Minibinder variants against a Bacteroidota DUF1801 protein

The binder covered a mostly helical surface on the target, a DUF1801 domain-containing protein from Bacteroidota. That surface mixed nonpolar side chains with polar and charged ones, and ended in a loop at the C-terminus. The binder, 92 residues long, lay against it with its first and third helices. All structures and binding outcomes here were computed predictions, not measured results.

Target sequence: MTNSKLFDKLKSLLKIYEPQLSVVHDKPTNYYLNTAANEKNKKGEFFAAVQVKKNYIAFHLMPVYYYPDLLSTIGDDLKKRMQGKSCFNFNQVEDELFDELSKIITLSFNQYIEFGRISLK

Starting binder sequence: NKEARRLRKKAEFYEHQIRKVKRLVKKKISNKTIQARILAAFEKKFKALARLKKALKEAKGDREIKRLKRELRRIKDEIVELFKEALKAIAQ

Computed backbone of the complex, before any changes:
Amino acid sequence: MTNSKLFDKLKSLLKIYEPQLSVVHDKPTNYYLNTAANEKNKKGEFFAAVQVKKNYIAFHLMPVYYYPDLLSTIGDDLKKRMQGKSCFNFNQVEDELFDELSKIITLSFNQYIEFGRISLK
Amino acid sequence: NKEARRLRKKAEFYEHQIRKVKRLVKKKISNKTIQARILAAFEKKFKALARLKKALKEAKGDREIKRLKRELRRIKDEIVELFKEALKAIAQ
Repeated sequence: MTNSKLFDKLKSLLKIYEPQLSVVHDKPTNYYLNTAANEKNKKGEFFAAVQVKKNYIAFHLMPVYYYPDLLSTIGDDLKKRMQGKSCFNFNQVEDELFDELSKIITLSFNQYIEFGRISLK
Repeated sequence: NKEARRLRKKAEFYEHQIRKVKRLVKKKISNKTIQARILAAFEKKFKALARLKKALKEAKGDREIKRLKRELRRIKDEIVELFKEALKAIAQ
């Protein structure tokens, strides 16, 4: 069963980065962040999202699609929650996995800064 | 040893991230006391990664490699917390 507590916990993993990103949606079922416009990308691009689905919540983290070496920083249990190349699916609160997810988000954000996809304000 | 090589490659990945973030800390954090503290903390982790890579190259057995793997995990966790600290300081 997916609930607002699960959504809020996953959303909270992204909040520290929000001042440096562009909020596209901020709804109880869809928290969607783009990179902000910069010299390299005048419109920004999809960065991460937390989206309620029928039986789970999808955590999208686009940097792992572009920089798959980031996946070497997480263990097999978190990797097993992946659907496709950039999405992690959860149907319950899993604090140990969310701690690990928090860390790959940080490394992902830094990777985007390194390659100019994010410019700090 | 295959595991030792894998762990050294991960250490190199973290070193690369530190190098890039240190440049941003120098550029974006105007409070020189905060800047110096964060840079010194990153330098300490950078040196710890270098020592870890050397230990992995010289490791003689699975027990030592397992110990070094746990140490790399601890260093990674510390680096991530430093990245978050730097980001908060930049955003202020």

A script chose the swaps, all of them in the binder. Each mutant was made from, and compared with, the best design up to that point, called the parent sequence.

Mutant 1. Lys20Asn in helix 1 was paired with Lys88Arg in helix 3. Lys20 had rested against the target's Glu114, while Lys88 only grazed the target's Ile16. The mutant was superior by the score and became the parent sequence. Asn20 stayed against Glu114 and added a hydrogen bond to the backbone of target Asn110, and Arg88 settled onto Ile16. The binder's Phe13 and Leu24 also reached target Gln111 and Leu120, respectively. A closer fit probably helped, though neither swap could be credited alone.

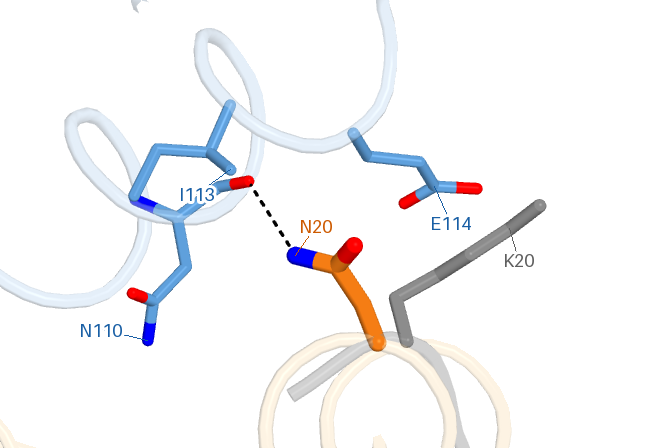
Lys20Asn beside target Asn110, Ile113 and Glu114, with the old side chain in gray, the new one in orange and target residues in blue. Only one of the repeated predictions is pictured each time, with dashes for its possible hydrogen bonds; a bond that most other predictions lack is treated as absent in the text.

Mutant 2. Asp77Arg and Arg88His both fell in helix 3, where Asp77 had formed a salt bridge with target Lys103 and Arg88 had leaned on target Ile16. The predicted effect was strongly negative. The model could not place the binder with confidence, leaving no contacts to read. Putting a positive charge opposite Lys103 was a plausible cause, but the histidine may have contributed.

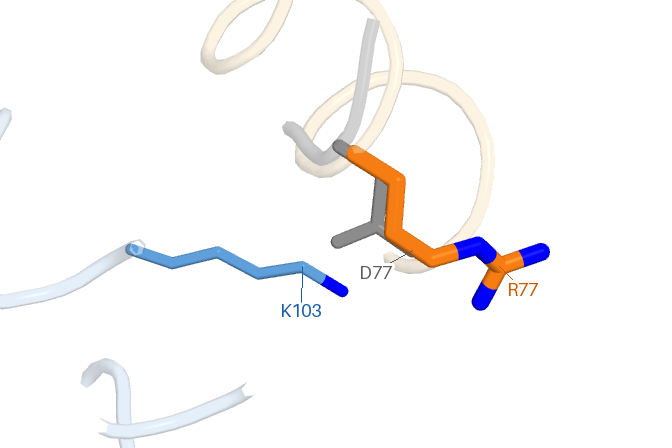
Asp77Arg near target Lys103, with the mutant overlaid on the parent's pose.

Mutant 3. Tyr14Gly removed a helix 1 aromatic ring that had lain against target Thr73. By the score, this mutant was far inferior. Gly14 made no stable contact, the binder's Gln17 lost its hydrogen bond to target Gln111, and Asn20 let go of target Asn110 and Glu114. The binder's Lys28 gained a bond to the backbone of target Lys121. The ring may have helped seat the helix, and glycine also tends to weaken helices.

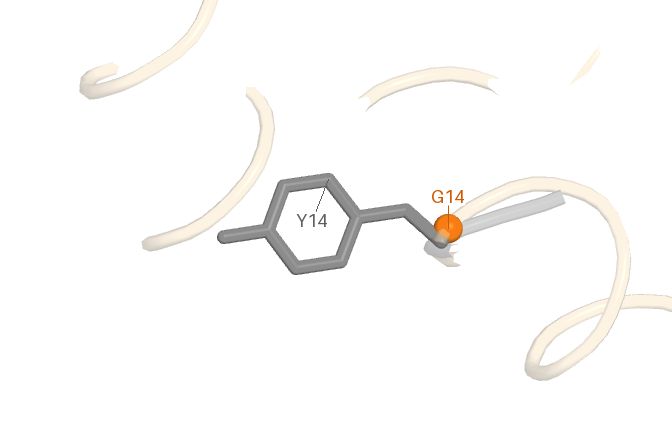
Tyr14Gly, with the old binder overlaid on the new pose and no target residue near enough to draw.

Mutant 4. Tyr14Asn put a small amide in place of the same ring next to target Thr73. Again the predicted effect was large and negative. Asn14 found no lasting partner, the binder's Phe13 left target Gln111, and Gln17 lost its hydrogen bond to the backbone of target Leu107. A short polar group apparently could not supply the packing surface of tyrosine.

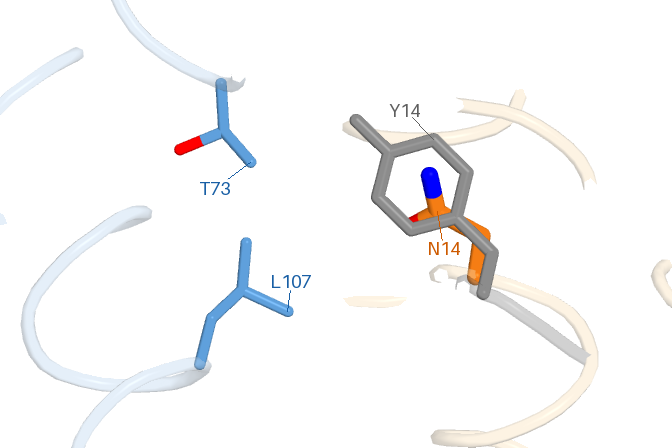
Tyr14Asn with target Thr73 and Leu107.

Mutant 5. Asp77Gln, on its own, neutralized the helix 3 residue that had paired with target Lys103. The mutant proved far inferior by the score, and no reliable pose emerged. Glutamine can form hydrogen bonds but not salt bridges, so the result suggested that the negative charge mattered here. It also showed that a change at position 77 could be enough to account for mutant 2.

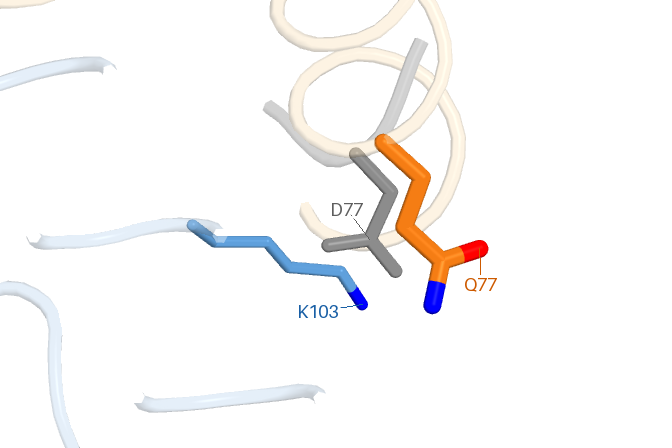
Asp77Gln opposite target Lys103.

Mutant 6. Tyr14Gln replaced the ring beside target Thr73 with a longer amide. Its predicted effect was sharply negative, and the binder's placement became uncertain. Glutamine suits helices well, so poor helix formation seemed an incomplete explanation for the results at this position. The missing aromatic bulk was the likelier common cause.

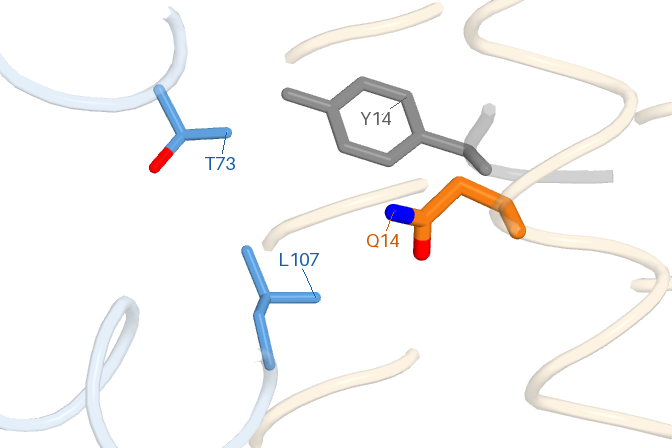
Tyr14Gln alongside target Thr73 and Leu107.

Mutant 7. Tyr14Glu came with Lys28Arg, further along helix 1. Tyr14 had touched target Thr73, and Lys28 had lain against target Leu120 while hydrogen bonding to its backbone. The score rated the pair far inferior to the parent sequence. No dependable complex was modelled. Since every earlier replacement of Tyr14 had been costly by itself, the result said little about Arg28.

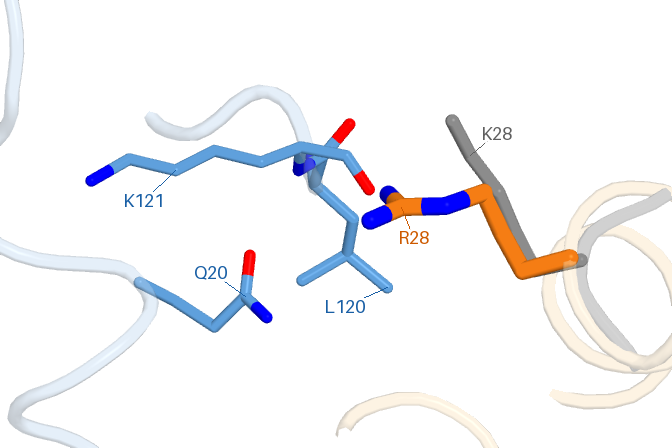
Lys28Arg near target Gln20, Leu120 and Lys121, with the mutant superimposed on the parent's pose.

Mutant 8. Gln17Phe and Leu24Ala changed two helix 1 positions. Gln17 had touched target Leu107 and Asn110, with hydrogen bonds to the Leu107 backbone and to Gln111. Leu24 had covered target Ile113 and Leu120. Together the swaps had a strongly negative predicted effect. Phe17 sat against Leu107, Asn110 and Gln111 but could make neither hydrogen bond, and Ala24 reached only Leu120. The binder's Tyr14 moved from target Thr73 to Leu107, and its Ile90 lost Leu120. Either the missing bonds or the reduced packing could have been responsible.

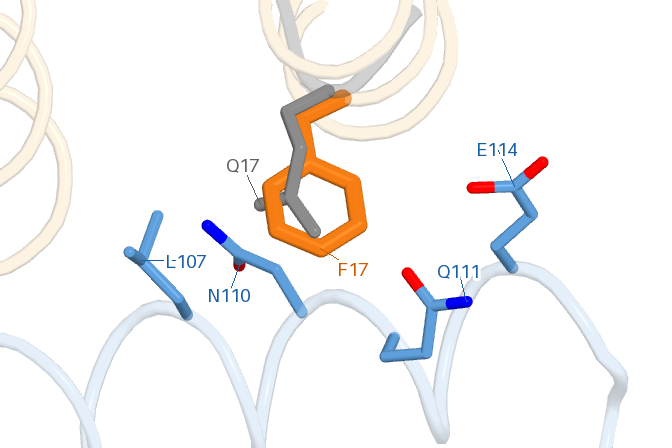
Gln17Phe among target Leu107, Asn110, Gln111 and Glu114.

Mutant 9. Gln17His was combined with Ile90Leu in helix 3. Gln17 had bonded to the target's Leu107 backbone and Gln111, and Ile90 had rested on target Leu120. This mutant was much inferior by the score and lacked a trustworthy pose. Histidine is polar, but its rigid ring may not have reproduced the geometry of the glutamine amide. The altered branching at position 90 could not be ruled out.

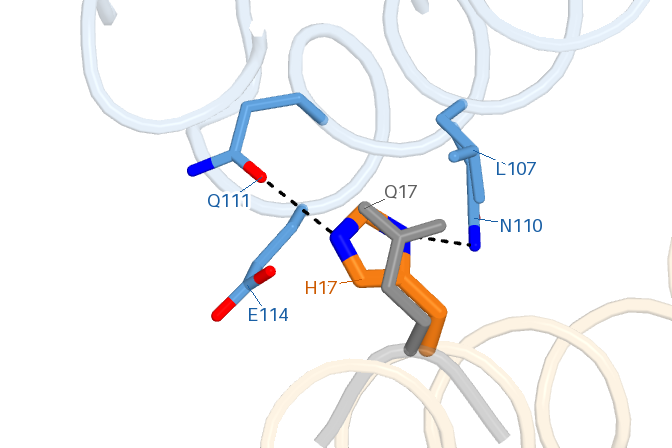
Gln17His with target Leu107, Asn110, Gln111 and Glu114.

Mutant 10. Asn20Asp was tried together with Lys28Arg. Asn20 had bonded to the backbone of target Asn110 and touched target Glu114, while Lys28 had held target Leu120. The predicted effect was heavily negative. Arg28 kept both the packing and the backbone bond at Leu120. Asp20, however, lost the Asn110 bond and brought a negative charge close to Glu114, making repulsion the more likely explanation.

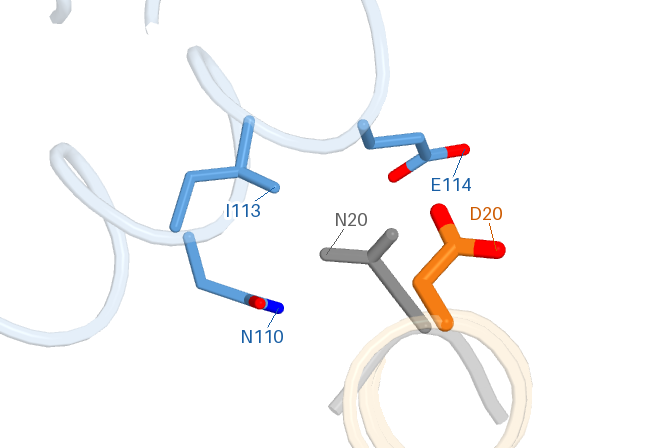
Asn20Asp next to target Asn110, Ile113 and Glu114.

Mutant 11. Gln17Phe was joined by Lys28Pro. The old residues had hydrogen bonded to the target, Gln17 at Leu107 and Gln111 and Lys28 at Leu120. The score placed the mutant far below the parent sequence, with no credible docking position. Neither new side chain could donate a hydrogen bond, and proline may also have distorted helix 1. Their separate effects remained unknown.

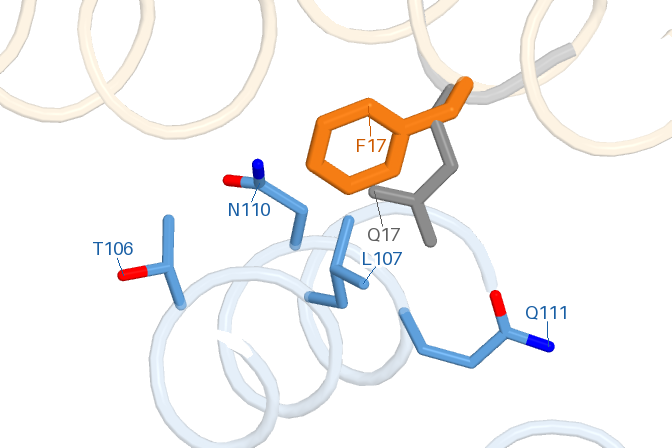
Gln17Phe near target Thr106, Leu107, Asn110 and Gln111, with the mutant overlaid on the parent's pose.

Mutant 12. Asn20Arg put a long, positive side chain where asparagine had touched target Glu114 and bonded to the backbone of target Asn110. The mutant was inferior by the score. Arg20 still lay against Glu114 but formed no salt bridge and lost the backbone bond, while the binder's Tyr14 gained contact with target Leu107. Taken with the lysine and aspartate versions, this suggested that a compact, neutral side chain fitted best.

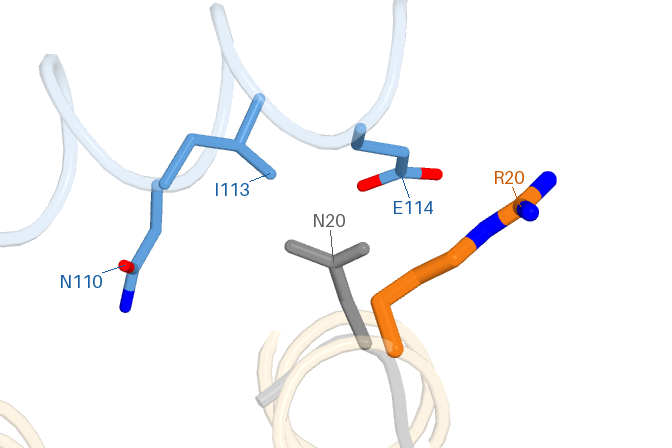
Asn20Arg beside target Asn110, Ile113 and Glu114.

Mutant 13. Leu24Arg introduced a charge at a helix 1 site that had packed against target Ile113 and Leu120. The predicted effect was positive, and this mutant became the parent sequence. Arg24 kept both contacts and added a hydrogen bond to target Asn110. Its hydrocarbon stem probably did the work of leucine while its tip reached a polar partner. The binder's Asn20 switched its hydrogen bond from the Asn110 backbone to target Glu114, Phe83 left Asn110, and Phe13 left target Gln111.

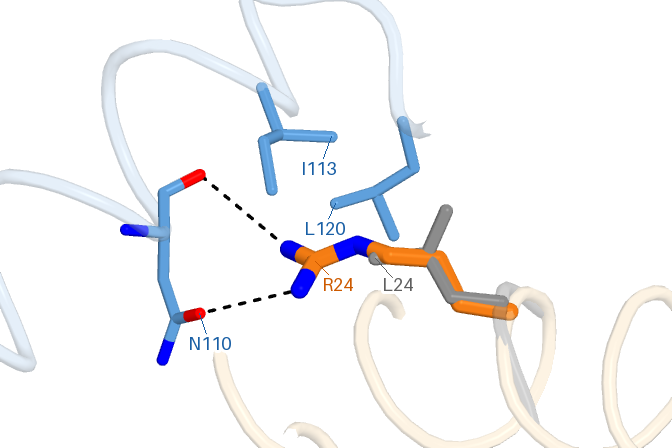
Leu24Arg with target Asn110, Ile113 and Leu120.

Mutant 14. Val80Met lengthened a helix 3 side chain nestled among target Lys103, Thr106 and Leu107. By the score, the result was far inferior. Met80 touched the same residues, but the binder's Gln17 lost its bond to the Leu107 backbone and Phe83 lost contact with Leu107. New contacts from Tyr14 to Leu107 and from Ile90 to target Leu120 did not compensate. The larger side chain may have crowded a site suited to valine.

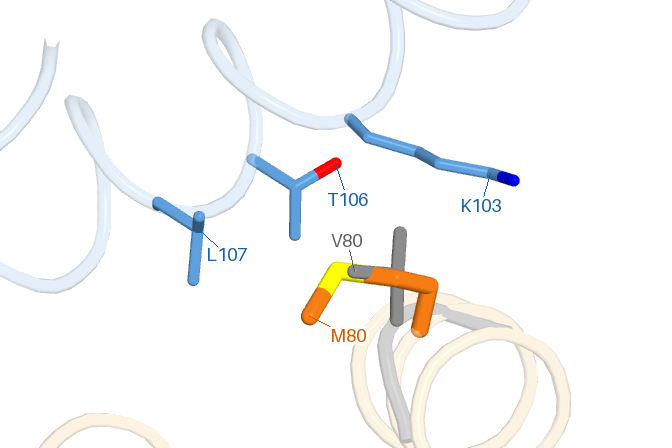
Val80Met against target Lys103, Thr106 and Leu107.

Mutant 15. Phe83Gln exchanged a helix 3 ring lying on target Thr106 and Leu107 for an amide. The swap had a negative predicted effect. Gln83 kept Thr106 and gained a hydrogen bond to target Asn110, but no longer touched Leu107. Nonpolar cover over that leucine seemed to be worth more than the added bond.

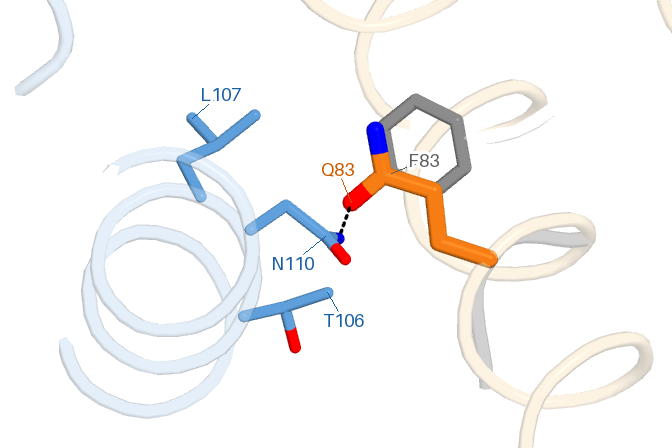
Phe83Gln near target Thr106, Leu107 and Asn110.

Mutant 16. Arg24Ala and Lys76Ala shortened one side chain on each contacting helix. Arg24 had engaged target Asn110, Ile113 and Leu120, while Lys76 had bonded to the backbone of target Thr73 and touched target Lys103. The mutant came out inferior by the score. Ala24 only brushed Leu120, Ala76 had no consistent partner, and the binder's Gln17 lost its bond to the backbone of target Leu107. Losing the reach of arginine probably hurt, although the two swaps were not separated.

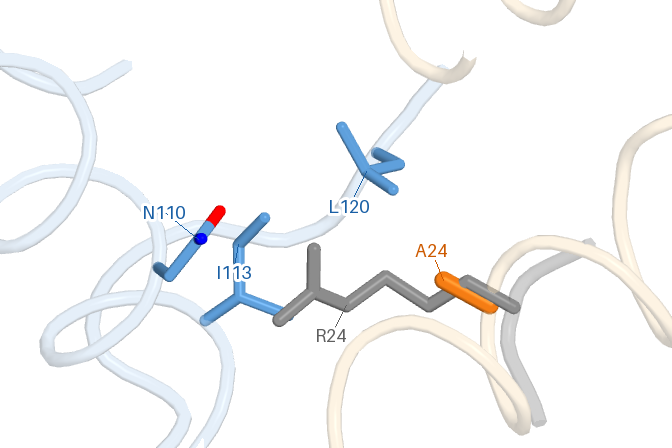
Arg24Ala facing target Asn110, Ile113 and Leu120.

Mutant 17. Lys28Arg was paired with Lys76Glu. Lys28 had bonded to the backbone of target Leu120, and Lys76 had bonded to that of target Thr73 while lying against target Lys103. With a positive predicted effect, the mutant took over as the parent sequence. Arg28 rested on Leu120 and bonded to the backbones of both Leu120 and target Lys121. Glu76 formed a salt bridge with Lys103, replacing a like-charge neighbor with an attractive one. Both changes plausibly helped, but neither was tested alone. The binder's Tyr14 shifted from Thr73 to target Leu107, its Lys10 settled against Thr73, and its Arg73 came near the similarly charged Lys103.

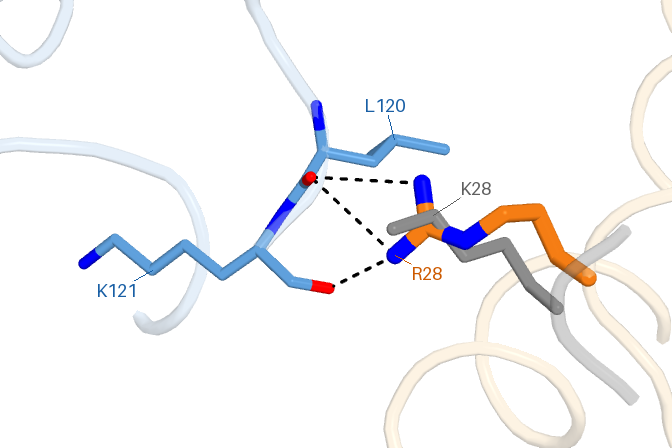
Lys28Arg at target Leu120 and Lys121.

Mutant 18. Lys10Tyr altered an early helix 1 residue that had touched target Thr73 and hydrogen bonded to its backbone. The score judged the mutant inferior. Tyr10 made the equivalent contacts with target Ser72 instead. Those contacts did not clearly explain the decline, though the flexible lysine may have fitted this edge better.

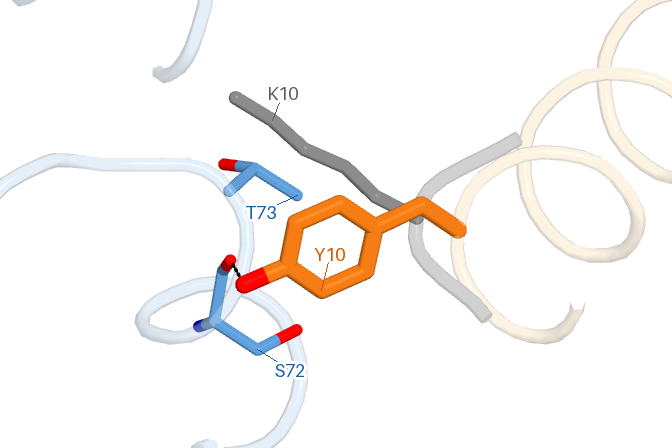
Lys10Tyr beside target Ser72 and Thr73.

Mutant 19. Ala91Leu enlarged a residue at the end of helix 3 that had scarcely reached target Gln20. The predicted effect was about neutral, and the parent sequence was retained. Leu91 packed against Gln20, and the binder's Leu87 gained target Leu120. Meanwhile Arg24 lost its bond to target Asn110, and Arg28 lost its packing and bond at Leu120. The gains and losses may have cancelled.

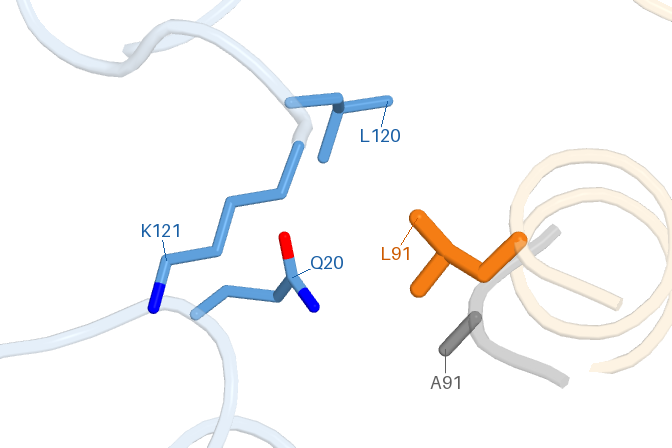
Ala91Leu with target Gln20, Leu120 and Lys121.

The best design overall was mutant 17, carrying Lys20Asn, Leu24Arg, Lys28Arg, Lys76Glu and Lys88Arg. It was far superior to the starting binder by the score, and its interface was predicted with confidence.

Final binder sequence: NKEARRLRKKAEFYEHQIRNVKRRVKKRISNKTIQARILAAFEKKFKALARLKKALKEAKGDREIKRLKRELRRIEDEIVELFKEALRAIAQ

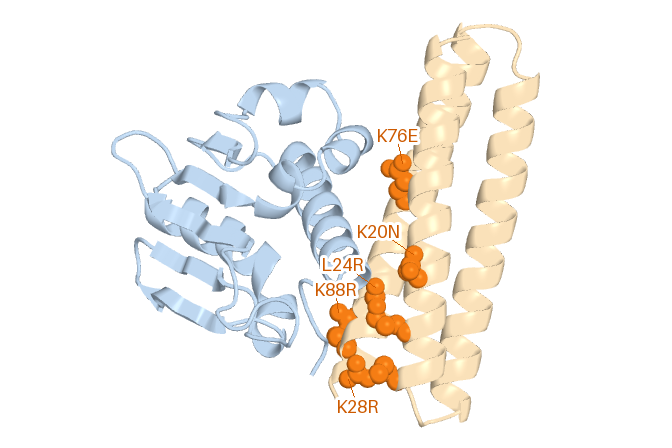
The final complex, with the target in pale blue, the binder in pale orange and the side chains that differ from the start as orange spheres.

On helix 1, the predictions favored an aromatic residue at binder position 14, near target Thr73 and Leu107, and lysine over tyrosine at 10. They favored glutamine at 17, bonding to the target's Leu107 backbone, Asn110 and Gln111, although its replacements were only tried alongside other swaps. A small neutral amide suited position 20, beside target Glu114. Arginine at 24 combined packing on target Ile113 with a bond to Asn110, and arginine at 28 reached the backbone of the target's terminal loop.

On helix 3, the predictions favored negative charge facing target Lys103, supported directly for Asp77 and as part of a pair for Glu76. They also preferred compact valine at 80 and an aromatic ring at 83, over target Thr106 and Leu107. The binder's Lys84, Leu87, Arg88 and Ile90 completed the modelled interface around target Ile16, Tyr17, Phe109 and Leu120, though their individual worth was not established.

The changes to avoid, according to the models, were removing the ring at 14 or 83, neutralizing Asp77, enlarging Val80 and placing a charged residue at 20. An extra contact did not by itself improve predicted binding when it came at the expense of existing ones.